# Side-chain changes in an antibody Fv against a TIGR02265 family protein

The target is a TIGR02265 family protein from Archangiaceae, or possibly one domain of it: MFLNGMLKSIRALAGDAVAKQCLEASGHEQLVDAFNYPATLQLQFLSIAMPALLARCASHDQAMRKLGRDAVMDFLGTTAGRMLLTLSGKDPKRLVESLPSARKASVNFGTQVIEWIGPKQGRVIFKREFMPHAYYAGMVEMLLELGGATMVGVRSRQTGRVDSEVIFTWD

The starting Fv pairs a heavy chain (HC) with a light chain (LC): VH: QVQLVQSGAEVKKPGASVKVSCKAFGYTFTDYYIHWVRQAPGQGLEWVGWIDPDSGHTNYAQKFQGRVTMTRDTSISTAYMELSRLRSDDTAVYYCARSPMNGFSQGSFDYWGQGTMVTVSS VL: DIQMTQSPSSVSASVGDRVTIACRASQYIFDLLNWYQQRPGKAPQLLIYAASNLESGVPSRFSGSGSGTDFTLTINSLQPEDFATYYCQQGYLLPLTFGGGTKLEIK

The predicted pose of the binder on its target:
């Protein structure tokens, strides 16, 4: 869990005061990137920040998509993330297929299953992943773009309280 | 103009094989998937499988796995479908159709061949 | 496999009528549904892709709607050339599957 990355995104999208409120509500003076924090902190940050995010974004889904995209970018700022990108190259398929390994390196919960319909079309099934579905759409979108994909299309839906599906394609 | 032209009608006996051709005109053959879809007389449409003409990679409906082989010759922009161990219930019109390789329209068939009637009778 | 159920299986109508054909998927397919027209003795022709997008050259009297599992094809002001069989088809998962068809007949 990269909660410091989430705070950084909240600060950029909703302002410094909101980010401070999230940190204060966590009960921590600062967050340490090497620490695993409960998934409930991520949801708490979202609950606190959501009114301000909605004031700055066109919709709930747009706000969640932006947070999901930022989460991928923050992971790539780590040593593990840079290594994963180097091993995958500029290949959209390899980057999407790296998602289960990247999540396992980042968090201790959830599963991600990728199913391909064709070389440039597939879906990701997220189980026990606690953010709204559009967050995971943002994650997949960003991974494809980092792999060099153009004209990326993503759609997503909630399949259960802690489950999501993301379908994706590119040119 | 985009066009898919198929080989002529075939009459076969049970146990034989048939190979249908589909020649592409008016577009870059390797830029689109080729699908095969069949229609038994008086019945609906059934997907058989597809081929990526660039790589030669294929995907077949489970029902046909082990009996169907899809190939292509990129030098003459032609796709082929071979169906072996024919039975009377394989009697159908066999269509080739293309689909885009990008976007969410990858599962749609924008141009179809004229169809090839394959009759399997004793 | 995703089962596609069309209704009605046939309909009789007159030139100028409005006709609606329903298609239901056995599971959620987003908007990845296509509609085809097949005239007797001819190959199918794509009318609508991704539930609501008209294929180039298709008359504006054709329209599609729906998402998820329930989809509709509507033909406004039927013309003589519209008497054909219509198929829905899901483009979401392999194997790609078609509905059973709806035959539109002149009354």
């Amino acid at each position: 869990m990269f909660l410091n990355g989430m705070l950084k995104s909240i600060r950029a999208l909703a302002g410094d005061a909101v980010a401070k409120q999230c940190l204060e509500a966590s009960g921590h003076e600062q967050l340490v990137d090497a620490f695993n924090y409960p998934a409930t902190l991520q949801l708490q940050f979202l609950s606190i920040a959501m009114p301000a995010l909605l004031a700055r974004c066109a919709s709930h889904d747009q706000a969640m998509r932006k947070l999901g995209r930022d989460a991928v970018m923050d992971f790539l700022g780590t040593t593990a993330g840079r290594m994963l990108l180097t091993l995958s190259g500029k290949d959209p398929k390899r980057l999407v297929e790296s998602l289960p390994s990247a999540r396992k390196a980042s968090v201790n919960f959830g599963t991600q299953v990728i199913e391909w319909i064709g070389p440039k079309q597939g879906r990701v099934i997220f189980k026990r992943e606690f953010m709204p579905h559009a967050y995971y759409a943002g994650m997949v979108e960003m991974l494809l773009e980092l792999g060099g994909a153009t004209m990326v299309g993503v759609r997503s839906r909630q399949t259960g309280r802690v489950d999501s599906e993301v379908i994706f394609t590119w040119d | 103009q985009v066009q898919l032209v198929q080989s002529g009608a075939e009459v076969k006996k049970p146990g034989a094989s048939v190979k249908v051709s589909c020649k592409a005109f008016g577009y870059t053959f390797t830029d689109y998937y080729i699908h095969w879809v069949r229609q038994a007389p008086g019945q609906g449409l059934e997907w058989v499988g597809w081929i990526d003409p660039d790589s030669g990679h294929t995907n077949y409906a489970q029902k046909f796995q082990g009996r169907v082989t899809m190939t292509r010759d990129t030098s003459i922009s032609t796709a082929y479908m071979e169906l072996s161990r024919l039975r009377s219930d394989d009697t159908a019109v066999y269509y080739c159709a293309r689909s885009p390789m990008n976007g969410f329209s990858q599962g749609s068939f924008d141009y179809w061949g004229q169809g090839t009637m394959v009759t399997v009778s004793s | 496999d995703i089962q596609m159920t069309q209704s009605p299986s046939s309909v009789s109508a007159s030139v100028g009528d409005r006709v609606t054909i329903a298609c239901r998927a056995s599971q959620y397919i987003f908007d990845l549904l296509n509609w085809y027209q097949q005239r007797p003795g001819k190959a199918p022709q794509l009318l609508i892709y991704a539930a609501s997008n008209l294929e180039s050259g298709v008359p504006s009297r054709f329209s599609g709607s729906g998402s998820g599992t329930d989809f509709t094809l509507t033909i406004n002001s039927l013309q003589p050339e519209d008497f054909a069989t219509y198929y829905c088809q899901q483009g979401y998962l392999l194997p790609l599957t078609f509905g059973g068809g709806t035959k539109l007949e002149i009354k």

Numbering runs sequentially along each chain, without an antibody numbering scheme. The site consists mostly of strands, within target segments Ile117 to Arg123, Gly153 to Arg157 and Glu165 to Asp171. All structures and binding effects here are computed, and none has been measured.

Each variant is made from and compared with the baseline, the best design so far. The first baseline is the starting Fv, which cannot be placed reliably on the target.

## HC glutamine 106 to glycine

Changing HC glutamine 106 to glycine in CDR-H3 is predicted to be deleterious. Glycine can make a loop more flexible, but neither design has a dependable pose in which to trace the cause.

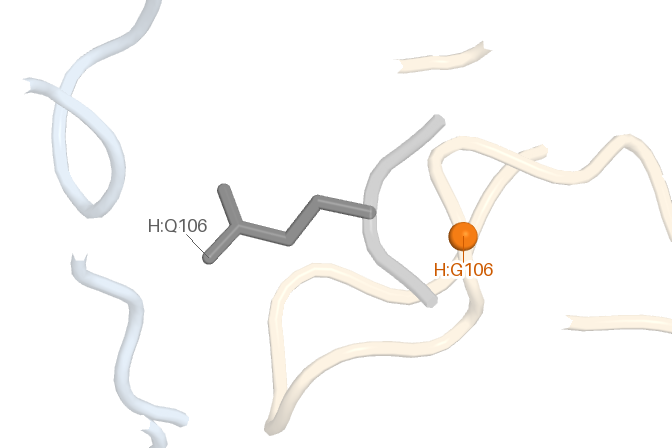
HC glutamine 106 (gray) to glycine (orange), with the old binder overlaid on the new pose and no target residues (blue in other close-ups) near enough to draw. Only one of the repeated predictions is pictured each time, with dashes for its possible hydrogen bonds; the discussion ignores those that don't recur across predictions.

## HC phenylalanine 104 to aspartate

Predicted affinity falls on changing HC phenylalanine 104 to aspartate. A small acid replaces an aromatic ring in CDR-H3, and the binding geometry remains uncertain.

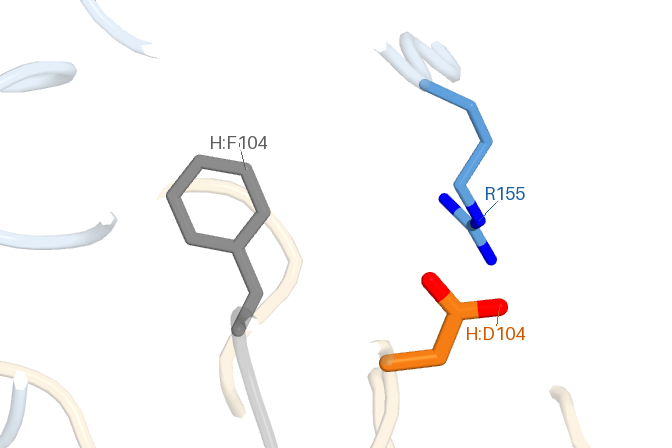
HC phenylalanine 104 to aspartate near target Arg155, with the old binder overlaid on the new pose.

## HC tryptophan 50 to leucine

The HC tryptophan 50 to leucine variant underperforms in silico. CDR-H2 loses a broad ring and a hydrogen-bond donor, though no trustworthy contacts show whether either matters.

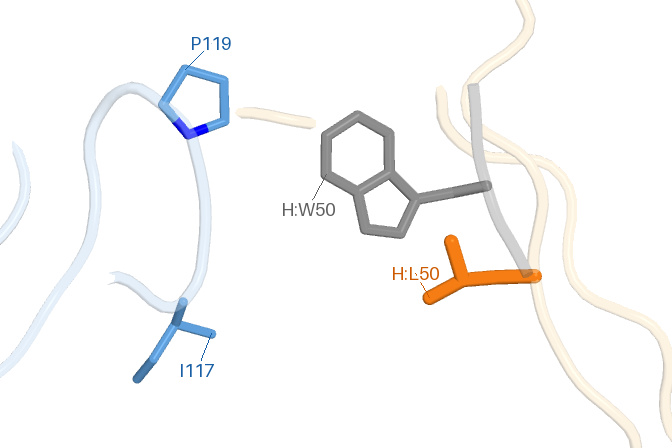
HC tryptophan 50 to leucine, with target Ile117 and Pro119.

## LC tyrosine 28 to serine

In CDR-L1, changing LC tyrosine 28 to serine is expected to reduce affinity. Serine keeps a hydroxyl but offers less packing surface. With the pose unresolved, that explanation is only a possibility.

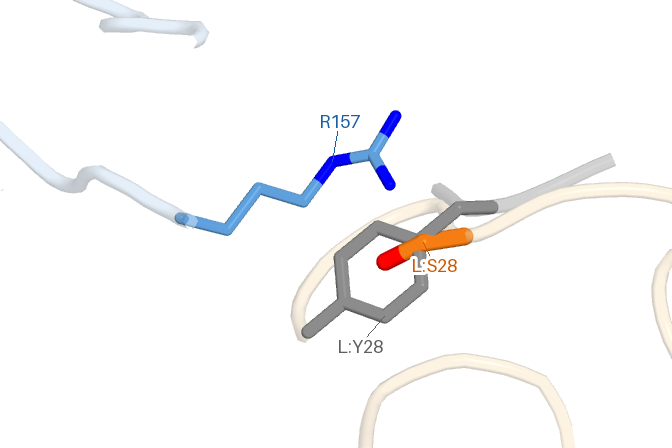
LC tyrosine 28 to serine, with target Arg157.

## LC aspartate 31 to lysine

LC aspartate 31 to lysine comes out behind in the prediction. This reverses a charge in CDR-L1, but neither model is reliable enough to identify a partner for it.

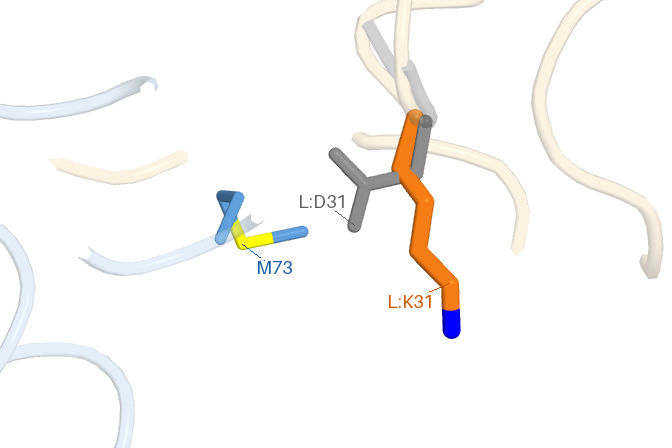
LC aspartate 31 to lysine near target Met73, with the old binder overlaid on the new pose.

## LC leucine 93 to serine

Predicted affinity rises sharply on changing LC leucine 93 to serine. The Fv now takes a well-defined pose, in which this CDR-L3 serine hydrogen-bonds to target Arg123. A small hydroxyl-bearing side chain plausibly suits that charged neighbor better than bulky, nonpolar leucine. This variant becomes the baseline.

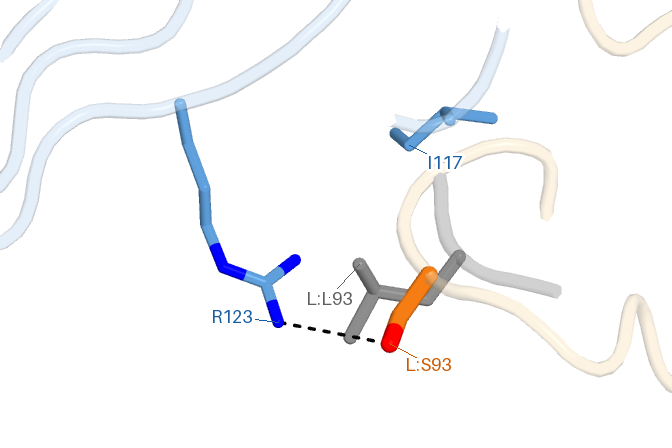
LC leucine 93 to serine, with target Ile117 and Arg123.

## HC phenylalanine 104 to arginine

Changing HC phenylalanine 104 to arginine is predicted to be strongly deleterious. The baseline ring lies against target Gly153, Val154, Arg155, Ile167, Phe168 and Thr169, whereas the variant cannot be placed with confidence. A positive charge probably fits poorly on this partly nonpolar patch beside target Arg155.

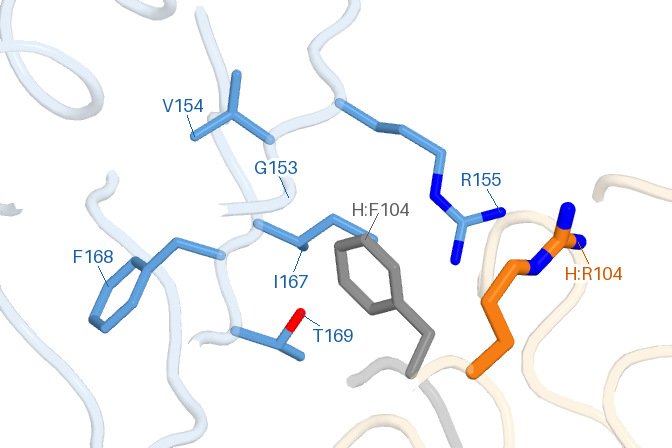
HC phenylalanine 104 to arginine, with target Gly153 to Arg155 and Ile167 to Thr169.

## HC phenylalanine 104 to tyrosine

HC phenylalanine 104 to tyrosine comes out far behind in the prediction. Only a hydroxyl is added, yet the pose becomes uncertain. The patch may lack room for that group, or a hydrogen-bond partner to offset the cost of burying it.

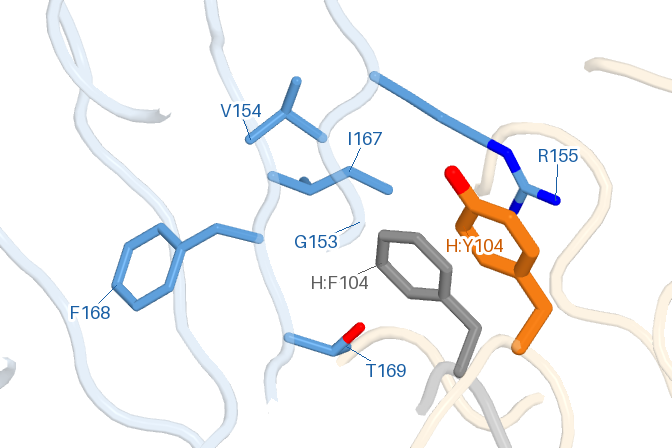
HC phenylalanine 104 to tyrosine, with target Gly153 to Arg155 and Ile167 to Thr169.

## HC asparagine 102 to arginine

Changing HC asparagine 102 to arginine is expected to enhance affinity. The CDR-H3 asparagine rests against target Asp171. Arginine keeps that contact and adds a salt bridge, so charge complementarity is a likely reason. HC Arg102 joins LC Ser93 in the baseline.

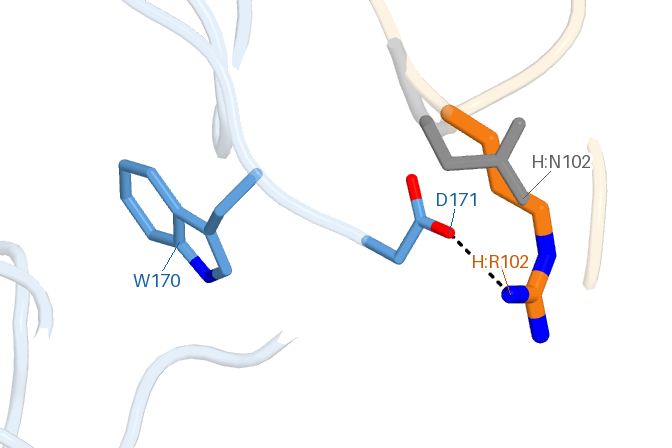
HC asparagine 102 to arginine, with target Trp170 and Asp171.

## HC glutamine 106 to glycine, on the current baseline

In this background, HC glutamine 106 to glycine again underperforms in silico. Glutamine lies against target Lys120 and Gln121 and hydrogen-bonds to the Lys120 backbone, while glycine only grazes Gln121.

Hydrogen bonds also disappear from HC Trp50 to the target Ile117 backbone, from the HC Gly103 backbone to target Asp171, and from the LC Gly91 backbone to target Gln121. The glutamine may therefore help seat the wider interface.

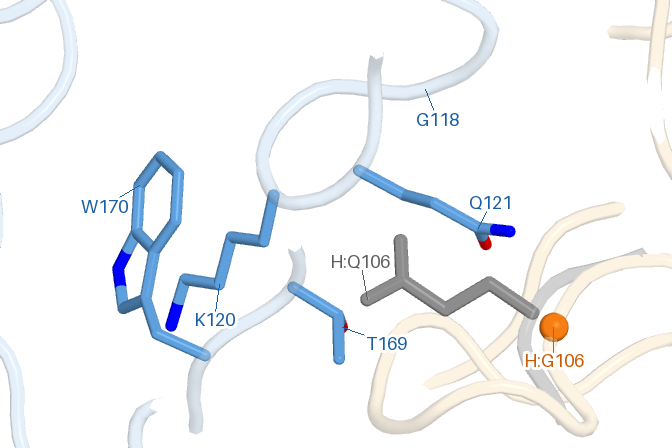
HC glutamine 106 to glycine, with target residues including Lys120, Gln121 and Trp170.

## LC tyrosine 92 to arginine

Predicted affinity falls steeply on changing LC tyrosine 92 to arginine. The CDR-L3 tyrosine contacts target Arg123, Glu165 and Ile167, hydrogen-bonding to Arg123 and Glu165. Arginine forms a salt bridge with Glu165 but sits near target Arg123 and Arg157, where repulsion probably outweighs that attraction. The backbone hydrogen bonds of HC Gly103 and LC Gly91 are lost too.

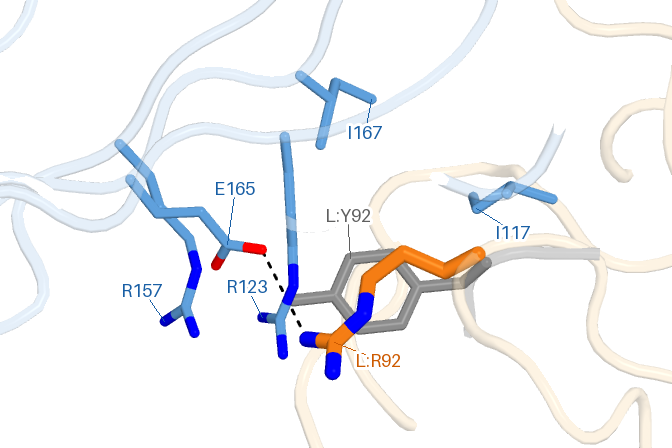
LC tyrosine 92 to arginine, with target residues including Arg123, Arg157 and Glu165.

## HC phenylalanine 104 to isoleucine

The HC phenylalanine 104 to isoleucine variant underperforms by a wide margin in silico. The ring's packing across the target strands gives way to an unreliable pose. Hydrophobicity alone seems insufficient, perhaps because a branched side chain cannot cover the surface as a flat ring does.

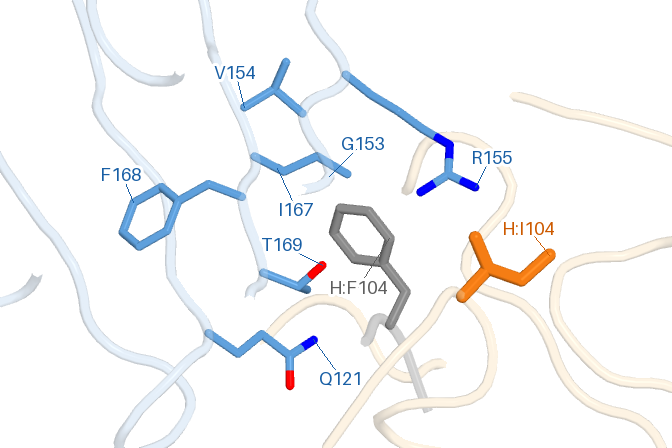
HC phenylalanine 104 to isoleucine, with target residues including Gly153, Arg155 and Ile167.

## LC aspartate 31 to glutamine

Changing LC aspartate 31 to glutamine is predicted to be roughly neutral. A salt bridge with target Arg155 is replaced by a hydrogen bond and packing against the same residue, while LC Gly91 loses its backbone bond to target Gln121. These effects appear to balance, and the baseline keeps aspartate.

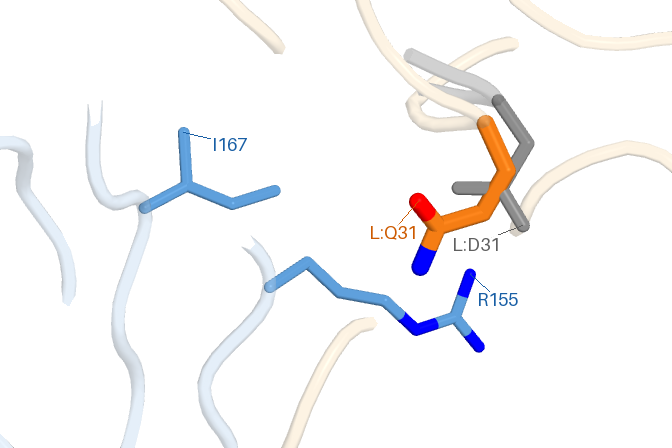
LC aspartate 31 to glutamine, with target Arg155 and Ile167.

## LC leucine 94 to tyrosine

LC leucine 94 to tyrosine is expected to reduce affinity. Either side chain reaches target Ile117 from CDR-L3, so the local contact does not explain the difference. However, HC Trp50, Gly103 and Gln106 all lose hydrogen bonds to the target, suggesting that the larger residue shifts the Fv.

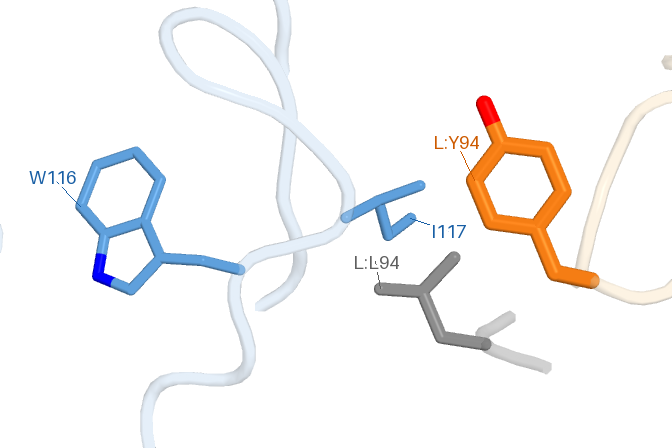
LC leucine 94 to tyrosine, with target Trp116 and Ile117.

## HC phenylalanine 104 to tryptophan

The HC phenylalanine 104 to tryptophan variant outperforms the baseline in silico. Tryptophan retains the contacts with target Gly153, Arg155, Ile167, Phe168 and Thr169 and reaches Val154, which phenylalanine misses in the current baseline. The broader, largely nonpolar ring probably fills the patch better, although LC Gly91 loses its backbone hydrogen bond. HC Trp104 is carried forward.

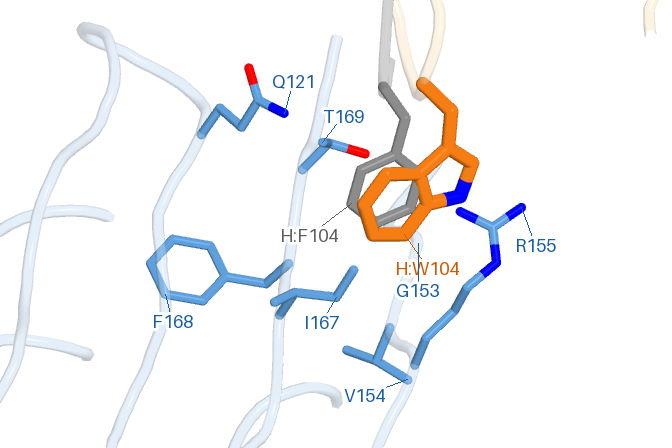
HC phenylalanine 104 to tryptophan, with target residues including Val154, Arg155 and Ile167.

## HC arginine 102 to tyrosine

HC arginine 102 to tyrosine comes out behind in the prediction. Both residues touch target Asp171, and arginine shows no salt bridge in this baseline. The cost may lie along the loop: HC Gly103 loses its backbone bond to target Asp171, and HC Gln106 loses its packing against target Lys120 and its bond to the target Trp170 backbone.

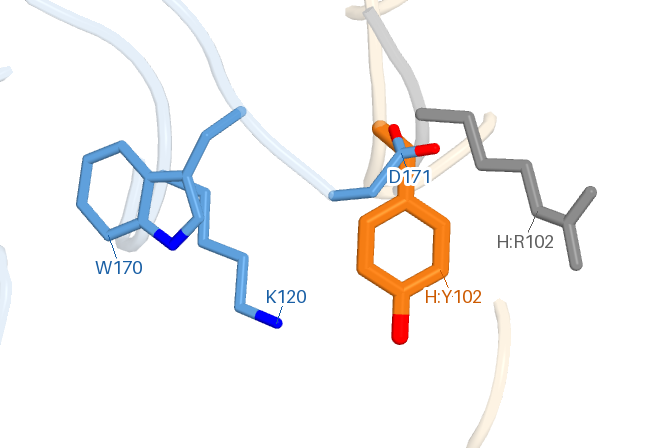
HC arginine 102 to tyrosine, with target Lys120, Trp170 and Asp171.

## The resulting design

The best design overall combines LC leucine 93 to serine, HC asparagine 102 to arginine and HC phenylalanine 104 to tryptophan: VH: QVQLVQSGAEVKKPGASVKVSCKAFGYTFTDYYIHWVRQAPGQGLEWVGWIDPDSGHTNYAQKFQGRVTMTRDTSISTAYMELSRLRSDDTAVYYCARSPMRGWSQGSFDYWGQGTMVTVSS VL: DIQMTQSPSSVSASVGDRVTIACRASQYIFDLLNWYQQRPGKAPQLLIYAASNLESGVPSRFSGSGSGTDFTLTINSLQPEDFATYYCQQGYSLPLTFGGGTKLEIK

It comes out far ahead of the start in the prediction, with a confidently modelled interface.

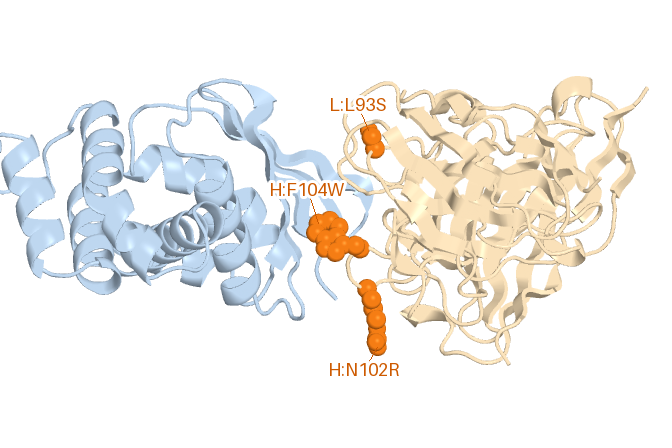
The final complex, with the target pale blue, the binder pale orange and side chains that differ from the start as orange spheres.

## What the predictions favor against this target

In CDR-H3, the predictions favor a broad, mostly nonpolar ring at HC 104, covering the strands around target Arg155 and Ile167. Tryptophan leads phenylalanine, while tyrosine, isoleucine, arginine and aspartate do worse. They also favor HC Arg102 beside target Asp171, and HC Gln106, whose amide can reach the target backbone.

In CDR-L3, they favor LC Tyr92 against the mixed charges of target Arg123 and Glu165, and a small polar residue at LC 93. The serine makes no direct contact in the final model, so removing leucine's bulk may matter as much as hydrogen bonding. LC 31 accepts aspartate or glutamine opposite target Arg155.

Aromatic residues complete the modelled interface: HC Tyr33 and Trp50 on target Pro119, and LC Tyr28 and Phe30 around target Arg157. Of these, only HC Trp50 and LC Tyr28 are varied, both before the pose is reliable.

The predictions argue against positive charge at LC 31, LC 92 or HC 104, all near target arginines, and against removing the HC Gln106 side chain or replacing LC Leu94 with bulkier tyrosine.